Q: The target is a C2 domain-containing protein from Asteraceae: MAKRHSRDIELTIISAESLSLTGNRRVKKNPFVVIKIESNADEATEMDTGNGPNPTWNQKFFMNMPMNARFLTLEVRCRKFSGDHLIGSAWVPTSDFDGGYFPMNYLHLLSYRLRDRNGERNGIINISIKINNNGQRISQGVAVGVPLHLRY

The starting minibinder is: MVWLLIEVYPNPESKKGNEYIVIVFLPKELKKLIDMPEVQSMQYRVRLDDDGVKIIGYPGGNPKFKKLLTPEVKEAIAIAVKVAVKIMQ

Modelled complex:
């Protein structure tokens, strides 16, 4: 018996870091993120303004992702007169957040290296993903509290 | 002193059954260390063998996951894994 036909995910596009943005001293890049899942219409964040190479969006999306989809794509873009310019992209494999043994409604905090159209590294994107409860799961994990003595 | 909450799960894809998924929940002191105040936890893959606990991977290759792995945090992960494995037996 199949457990699920699709995933209901709660995806938050949190921030990006160390982007190489081109422009003159008067023009600020206003990056935004396009979220692509093969069978879905694309979703997009608002543009970040004023944060330069370290944009912050903290924007949440509720999306349905087919079980046969093996990844989703994140594209960081900026808008130009000639259309969107790709700053960098990343694949988010479903195996990073749909691994089977986590507690129900577990919030996965994930970060991915962005790559430009030439395959070169250009920054990091930070996200969170939660799969909504699609049935009862039995936790097999153990929680341990460990004291730390932080040194300055 | 800070208490570090660490959850340990068996890795179902471990061929030898000696790999675990470790979730380190971040108190605010550690969030400051990695300069990521919005992050609540970090996920690592670990292996336990005769030589001890080794961090063998983390999602996405993000260097901030590695930055958290100070000697103190690595020791805490090792303790948590060893305790958790004993409980699971």
């Amino acid at each position: 018996m199949a457990k699920r036909h699709s995933r209901d995910i709660e995806l938050t596009i949190i921030s990006a870091e160390s982007l190489s943005l081109t422009g003159n001293r008067r023009v600020k890049k206003n990056p935004f993120v396009v979220i692509k899942i093969e069978s879905n219409a694309d979703e997009a964040t608002e543009m970040d303004t004023g944060n330069g190479p370290n944009p912050t969006w903290n924007q949440k999306f509720f999306m349905n992702m087919p079980m046969n989809a093996r990844f989703l794509t994140l594209e960081v873009r900026c808008r130009k007169f000639s259309g969107d310019h790709l700053i960098g992209s990343a694949w988010v494999p479903t195996s990073d957040f749909d691994g089977g043994y986590f507690p129900m409604n577990y919030l996965h905090l994930l970060s991915y290296r962005l790559r430009d159209r030439n395959g070169e590294r250009n920054g990091i994107i930070n996200i969170s993903i939660k799969i909504n409860n699609n049935g009862q799961r039995i936790s097999q994990g153990v929680a341990v509290g460990v004291p730390l003595h932080l040194r300055y | 002193m800070v208490w570090l909450l660490i959850e340990v799960y068996p890795n179902p894809e471990s061929k030898k059954g000696n790999e675990y998924i470790v979730i380190v929940f971040l108190p605010k002191e550690l969030k400051k260390l990695i300069d990521m105040p919005e992050v609540q936890s970090m996920q690592y893959r670990v292996r336990l063998d005769d030589d001890g606990v080794k961090i063998i991977g983390y999602p996405g290759g993000n260097p901030k996951f590695k930055k958290l792995l100070t000697p103190e945090v690595k020791e805490a992960i090792a303790i948590a894994v060893k305790v958790a494995v004993k409980i699971m037996q």

A: Every structure and binding effect here comes from computation rather than experiment.

Q: What do the binder loop mutations Gly61Asp and Phe65Tyr do to predicted binding?

A: Improvement, and a large one. Gly61 offered only a backbone hydrogen bond to target Arg113, whereas the negative Asp61 forms salt bridges with target Arg115 and Arg121. Phe65 hardly reached the target, but Tyr65 hydrogen-bonds to its Ser111 backbone. Either could help, and this variant becomes the parent.

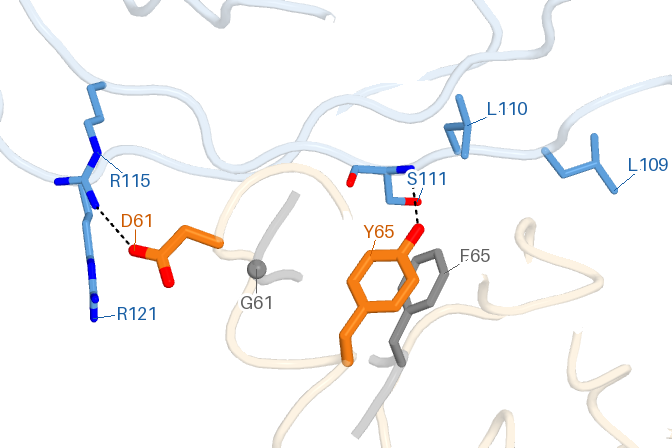
Gly61Asp and Phe65Tyr, old side chains gray and new orange, with target Ser111, Arg115 and Arg121 in blue. Dashes in these pictures mark polar contacts in a single prediction; the text goes by what most predictions agree on, which may be fewer bonds.

Q: Are Val2Ile and Pro59Glu likely to make the binder stickier?

A: No, likely far less sticky. Val2, in the first strand, paired with target Leu148, and loop residue Pro59 rested against target Asp96, Leu110 and Tyr112. Glutamate might repel Asp96, but no reliable pose emerges to show it.

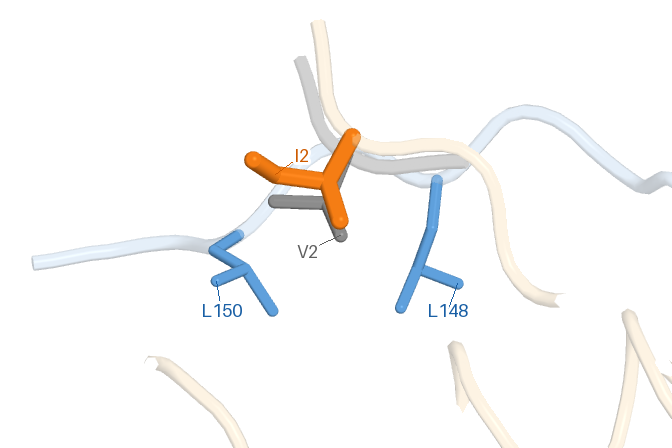
Val2Ile near target Leu148 and Leu150, with the variant overlaid on the parent's pose.

Q: Are Leu30Val, in the first helix, and Val39Ala, in a loop, likely to strengthen binding?

A: No, probably neutral. Leu30 only grazed target Leu148 and Leu150, and Val39 target Ser111 and Asn126, so shortening them presumably costs little. The parent stays.

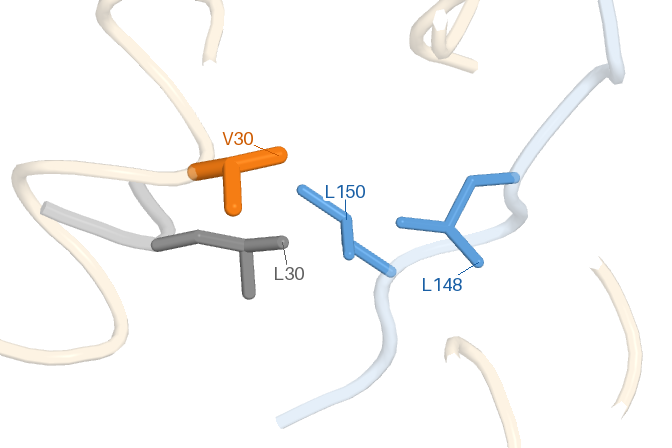
Leu30Val beside target Leu148 and Leu150.

Q: Do Gln43Lys and Ala80Tyr leave binding unchanged?

A: No, predicted binding drops sharply. Gln43, in the third strand, hydrogen-bonded to target His108 and the Asp96 backbone. Ala80, in the second helix, sat against target Val144, where tyrosine may not fit. The variant's pose is too uncertain to tell.

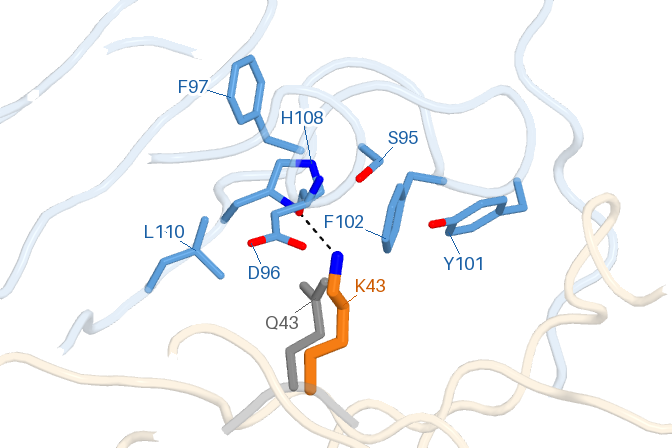
Gln43Lys near target Asp96, His108 and Leu110.

Q: What is the predicted effect of Tyr9Phe and Tyr65Leu?

A: Decline. In the first strand, Phe9 keeps tyrosine's contacts with target Tyr101, Pro103 and Gly141 but loses Phe102. Leu65 cannot replace the hydrogen bond to target Ser111 and makes no lasting contact. Either loss could matter.

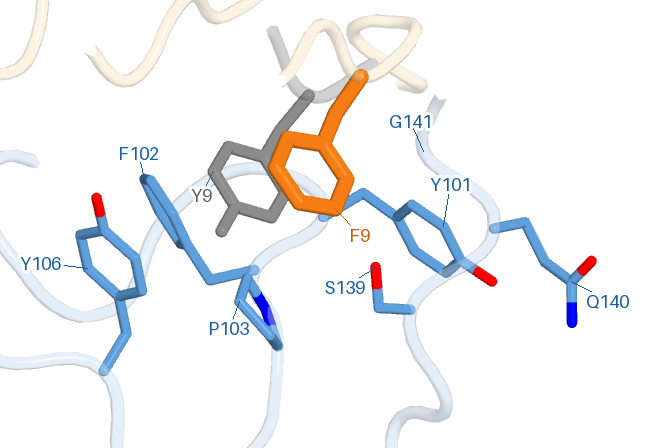
Tyr9Phe among target Tyr101, Phe102, Pro103 and Gly141.

Q: Are the loop mutations Met36Gln and Glu38Gln likely to make it stickier?

A: Yes, likely stickier. Met36 merely brushed target Glu17, while the Gln36 amide hydrogen-bonds to it. Position 38 stays peripheral, near target Ser15, but sheds a negative charge, and binder Asp35 no longer sits close to Glu17. Less repulsion may contribute. This is the new parent.

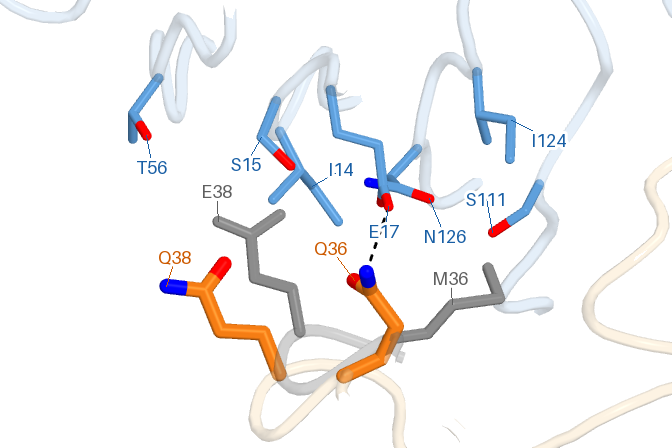
Met36Gln and Glu38Gln near target Ile14, Ser15 and Glu17.

Q: Are Val2Trp, Lys64Tyr and Met88Leu likely to strengthen binding?

A: No, they probably weaken it. Trp2 adds packing against target Leu148, and Leu88, in the second helix, reaches target Gln140 as well as Val142. However, loop residue 64 loses its salt bridge to target Glu17, which may outweigh those gains.

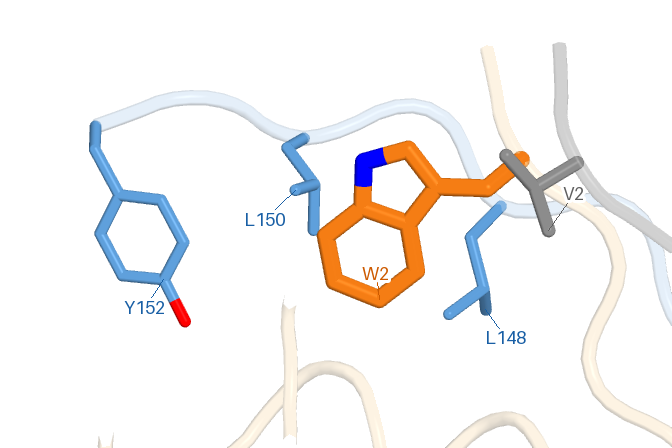
Val2Trp beside target Leu148 and Leu150.

Q: Do Tyr9Trp and Gln43Tyr leave binding unchanged?

A: No, modelled binding goes down. Trp9 loses target Tyr101, and neighbouring binder Pro10 loses Tyr101 and Gln140. Tyr43 hydrogen-bonds to target His108 instead of the Asp96 backbone. The bulkier rings may disturb the fit.

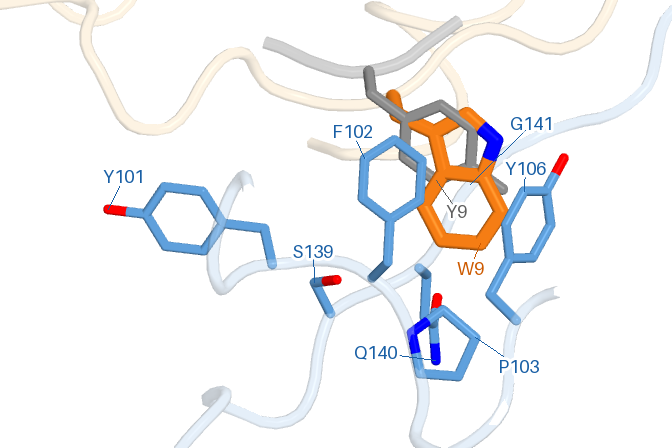
Tyr9Trp near target Tyr101, Phe102 and Pro103.

Q: What is the prediction for Trp3Glu and Lys64Ser?

A: Decline. The broad Trp3 ring, in the first strand, covered target Gly145, Val146 and Pro147, while glutamate touches only Gly145. Ser64 forfeits the Glu17 salt bridge and most contact with target Ile124. Both losses plausibly hurt.

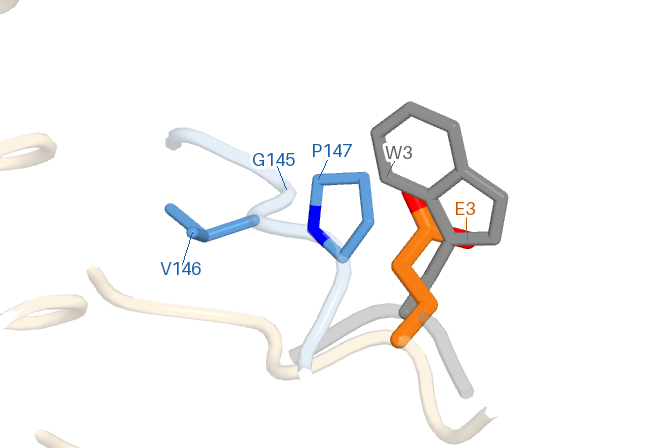
Trp3Glu against target Gly145, Val146 and Pro147.

Q: Are Leu4Arg, Phe25Tyr and Gln36Met likely to make it stickier?

A: No, likely much less sticky. Arg4 keeps the first strand's backbone bond to target Val146, and Tyr25, in the second strand, gains a hydrogen bond to target Tyr106. Met36 loses the bond to Glu17. Arginine's charge beside greasy target Leu148 may also cost, but the contacts don't fully explain so large a drop.

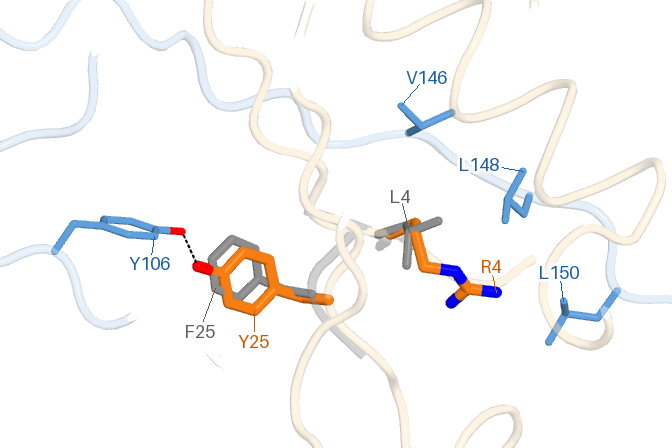
Leu4Arg and Phe25Tyr with target Tyr106, Val146 and Leu148.

Q: Are Ile23Phe and Gln36Ser likely to strengthen binding?

A: No, they probably weaken it greatly. In the second strand, Phe23 extends from target Phe102 to Tyr106 and His108, yet binder Pro10 loses its contacts, perhaps through crowding. Ser36 appears too short to bond with Glu17.

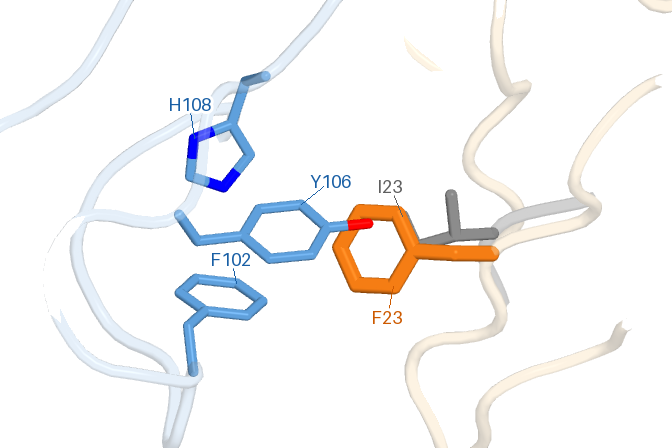
Ile23Phe near target Phe102, Tyr106 and His108.

Q: Do Pro10Gln, Tyr65Lys and Met88Phe leave binding unchanged?

A: No, predicted binding falls steeply. Pro10, in the first strand, nestled against target Tyr101 and Gln140, Tyr65 bonded to Ser111, and Met88 touched Val142. With no trustworthy pose, the cause remains open.

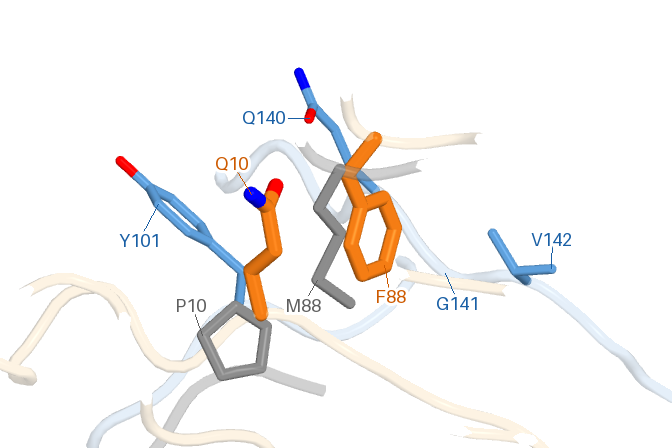
Pro10Gln and Met88Phe near target Tyr101, Gln140 and Val142.

Q: What is expected of Gly60Glu and Ile79Tyr?

A: Decline, a large one. Loop residue Gly60 made a backbone hydrogen bond with target Arg113, which Glu60 loses, possibly because the loop needs glycine's flexibility. Tyr79, in the second helix, still meets target Val146 as isoleucine did, though its bulk may shift the fit.

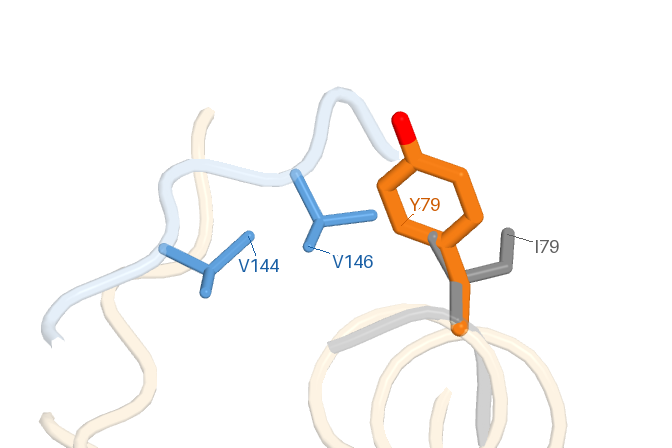
Ile79Tyr near target Val144 and Val146, with the parent overlaid on the variant's pose.

Q: Are Pro10Ala and Ala76Leu likely to make it stickier?

A: No, likely less sticky. Ala10 loses target Gln140 and scarcely reaches Tyr101. Leu76 adds target Leu148 to its Val146 contact, but binder Ile79 and Val83 in the same helix lose Val146 and Val144, suggesting it props the helix away.

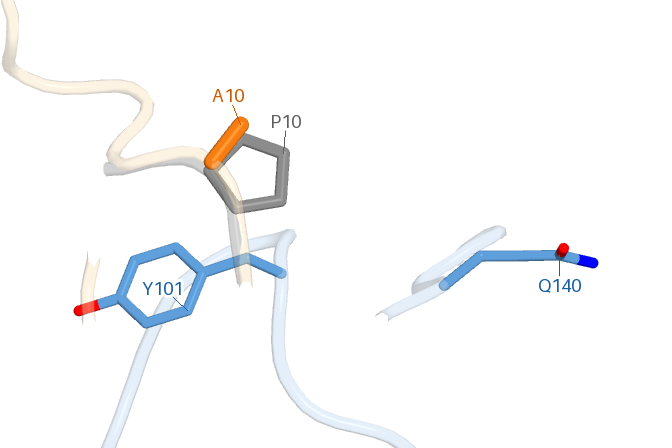
Pro10Ala beside target Tyr101 and Gln140.

Q: Are Leu4Ile, Glu29Val and Pro59Ile likely to strengthen binding?

A: Yes, likely by a wide margin. Ile4 keeps the backbone bond to target Val146, and its branched shape suits a strand. Val29, in the first helix, replaces a charge against target Leu150 with a nonpolar group. Ile59 keeps target Asp96 but loses Tyr112. Binder Gln38 gains a backbone bond to Glu17, while Asp61 loses its Arg115 salt bridge. The contacts single out no cause, and all three mutations are kept.

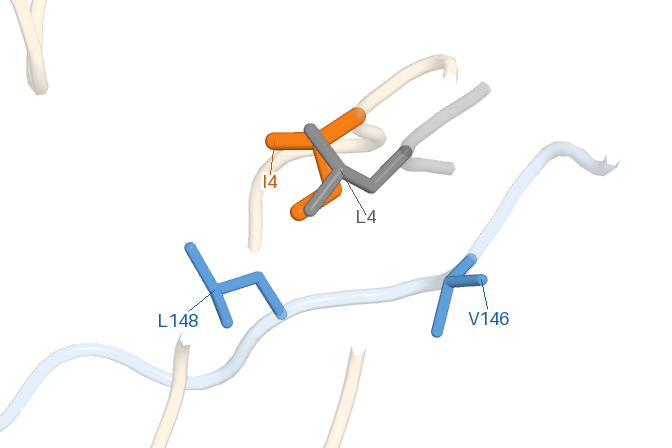
Leu4Ile beside target Val146 and Leu148.

Q: Which design is best overall?

A: That last variant, predicted to bind far better than the start, with a confidently modelled interface. It carries Leu4Ile, Glu29Val, Met36Gln, Glu38Gln, Pro59Ile, Gly61Asp and Phe65Tyr: MVWILIEVYPNPESKKGNEYIVIVFLPKVLKKLIDQPQVQSMQYRVRLDDDGVKIIGYIGDNPKYKKLLTPEVKEAIAIAVKVAVKIMQ

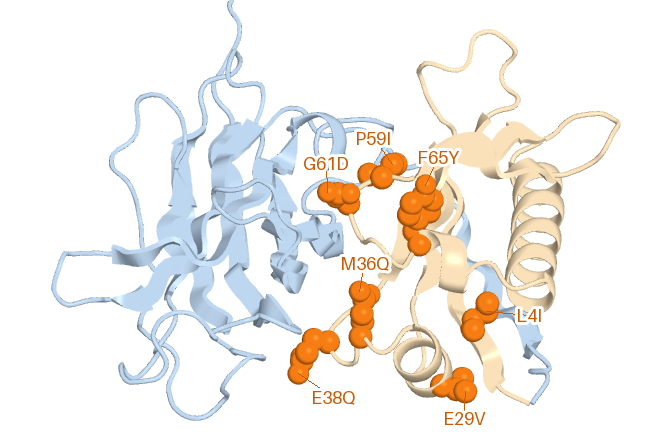
The final complex, target pale blue and binder pale orange, with changed side chains as orange spheres.

Q: What does this target want from a binder?

A: The predictions favor a strand whose positions 2, 4, 6 and 8 pair with the target backbone from Leu148 to Val142, backed by a nonpolar helix face with small Ala76 and Ala80. They favor Trp3 over target Pro147, Tyr9 and Pro10 by target Phe102 and Gln140, and nonpolar residues at 4, 29 and 59.

In the loops they favor neutral glutamines at 36 and 38 near target Glu17, and Gly60 and Asp61 near target Arg113. Lys64 and Tyr65 look worth keeping, although neither makes a clear contact in the final model.

Since mutations came in groups, each preference is an inference. The predictions discourage new charges against nonpolar patches, glutamate at 59 or 60, and extra bulk at 23, 76, 79 or 80, even where it adds contacts.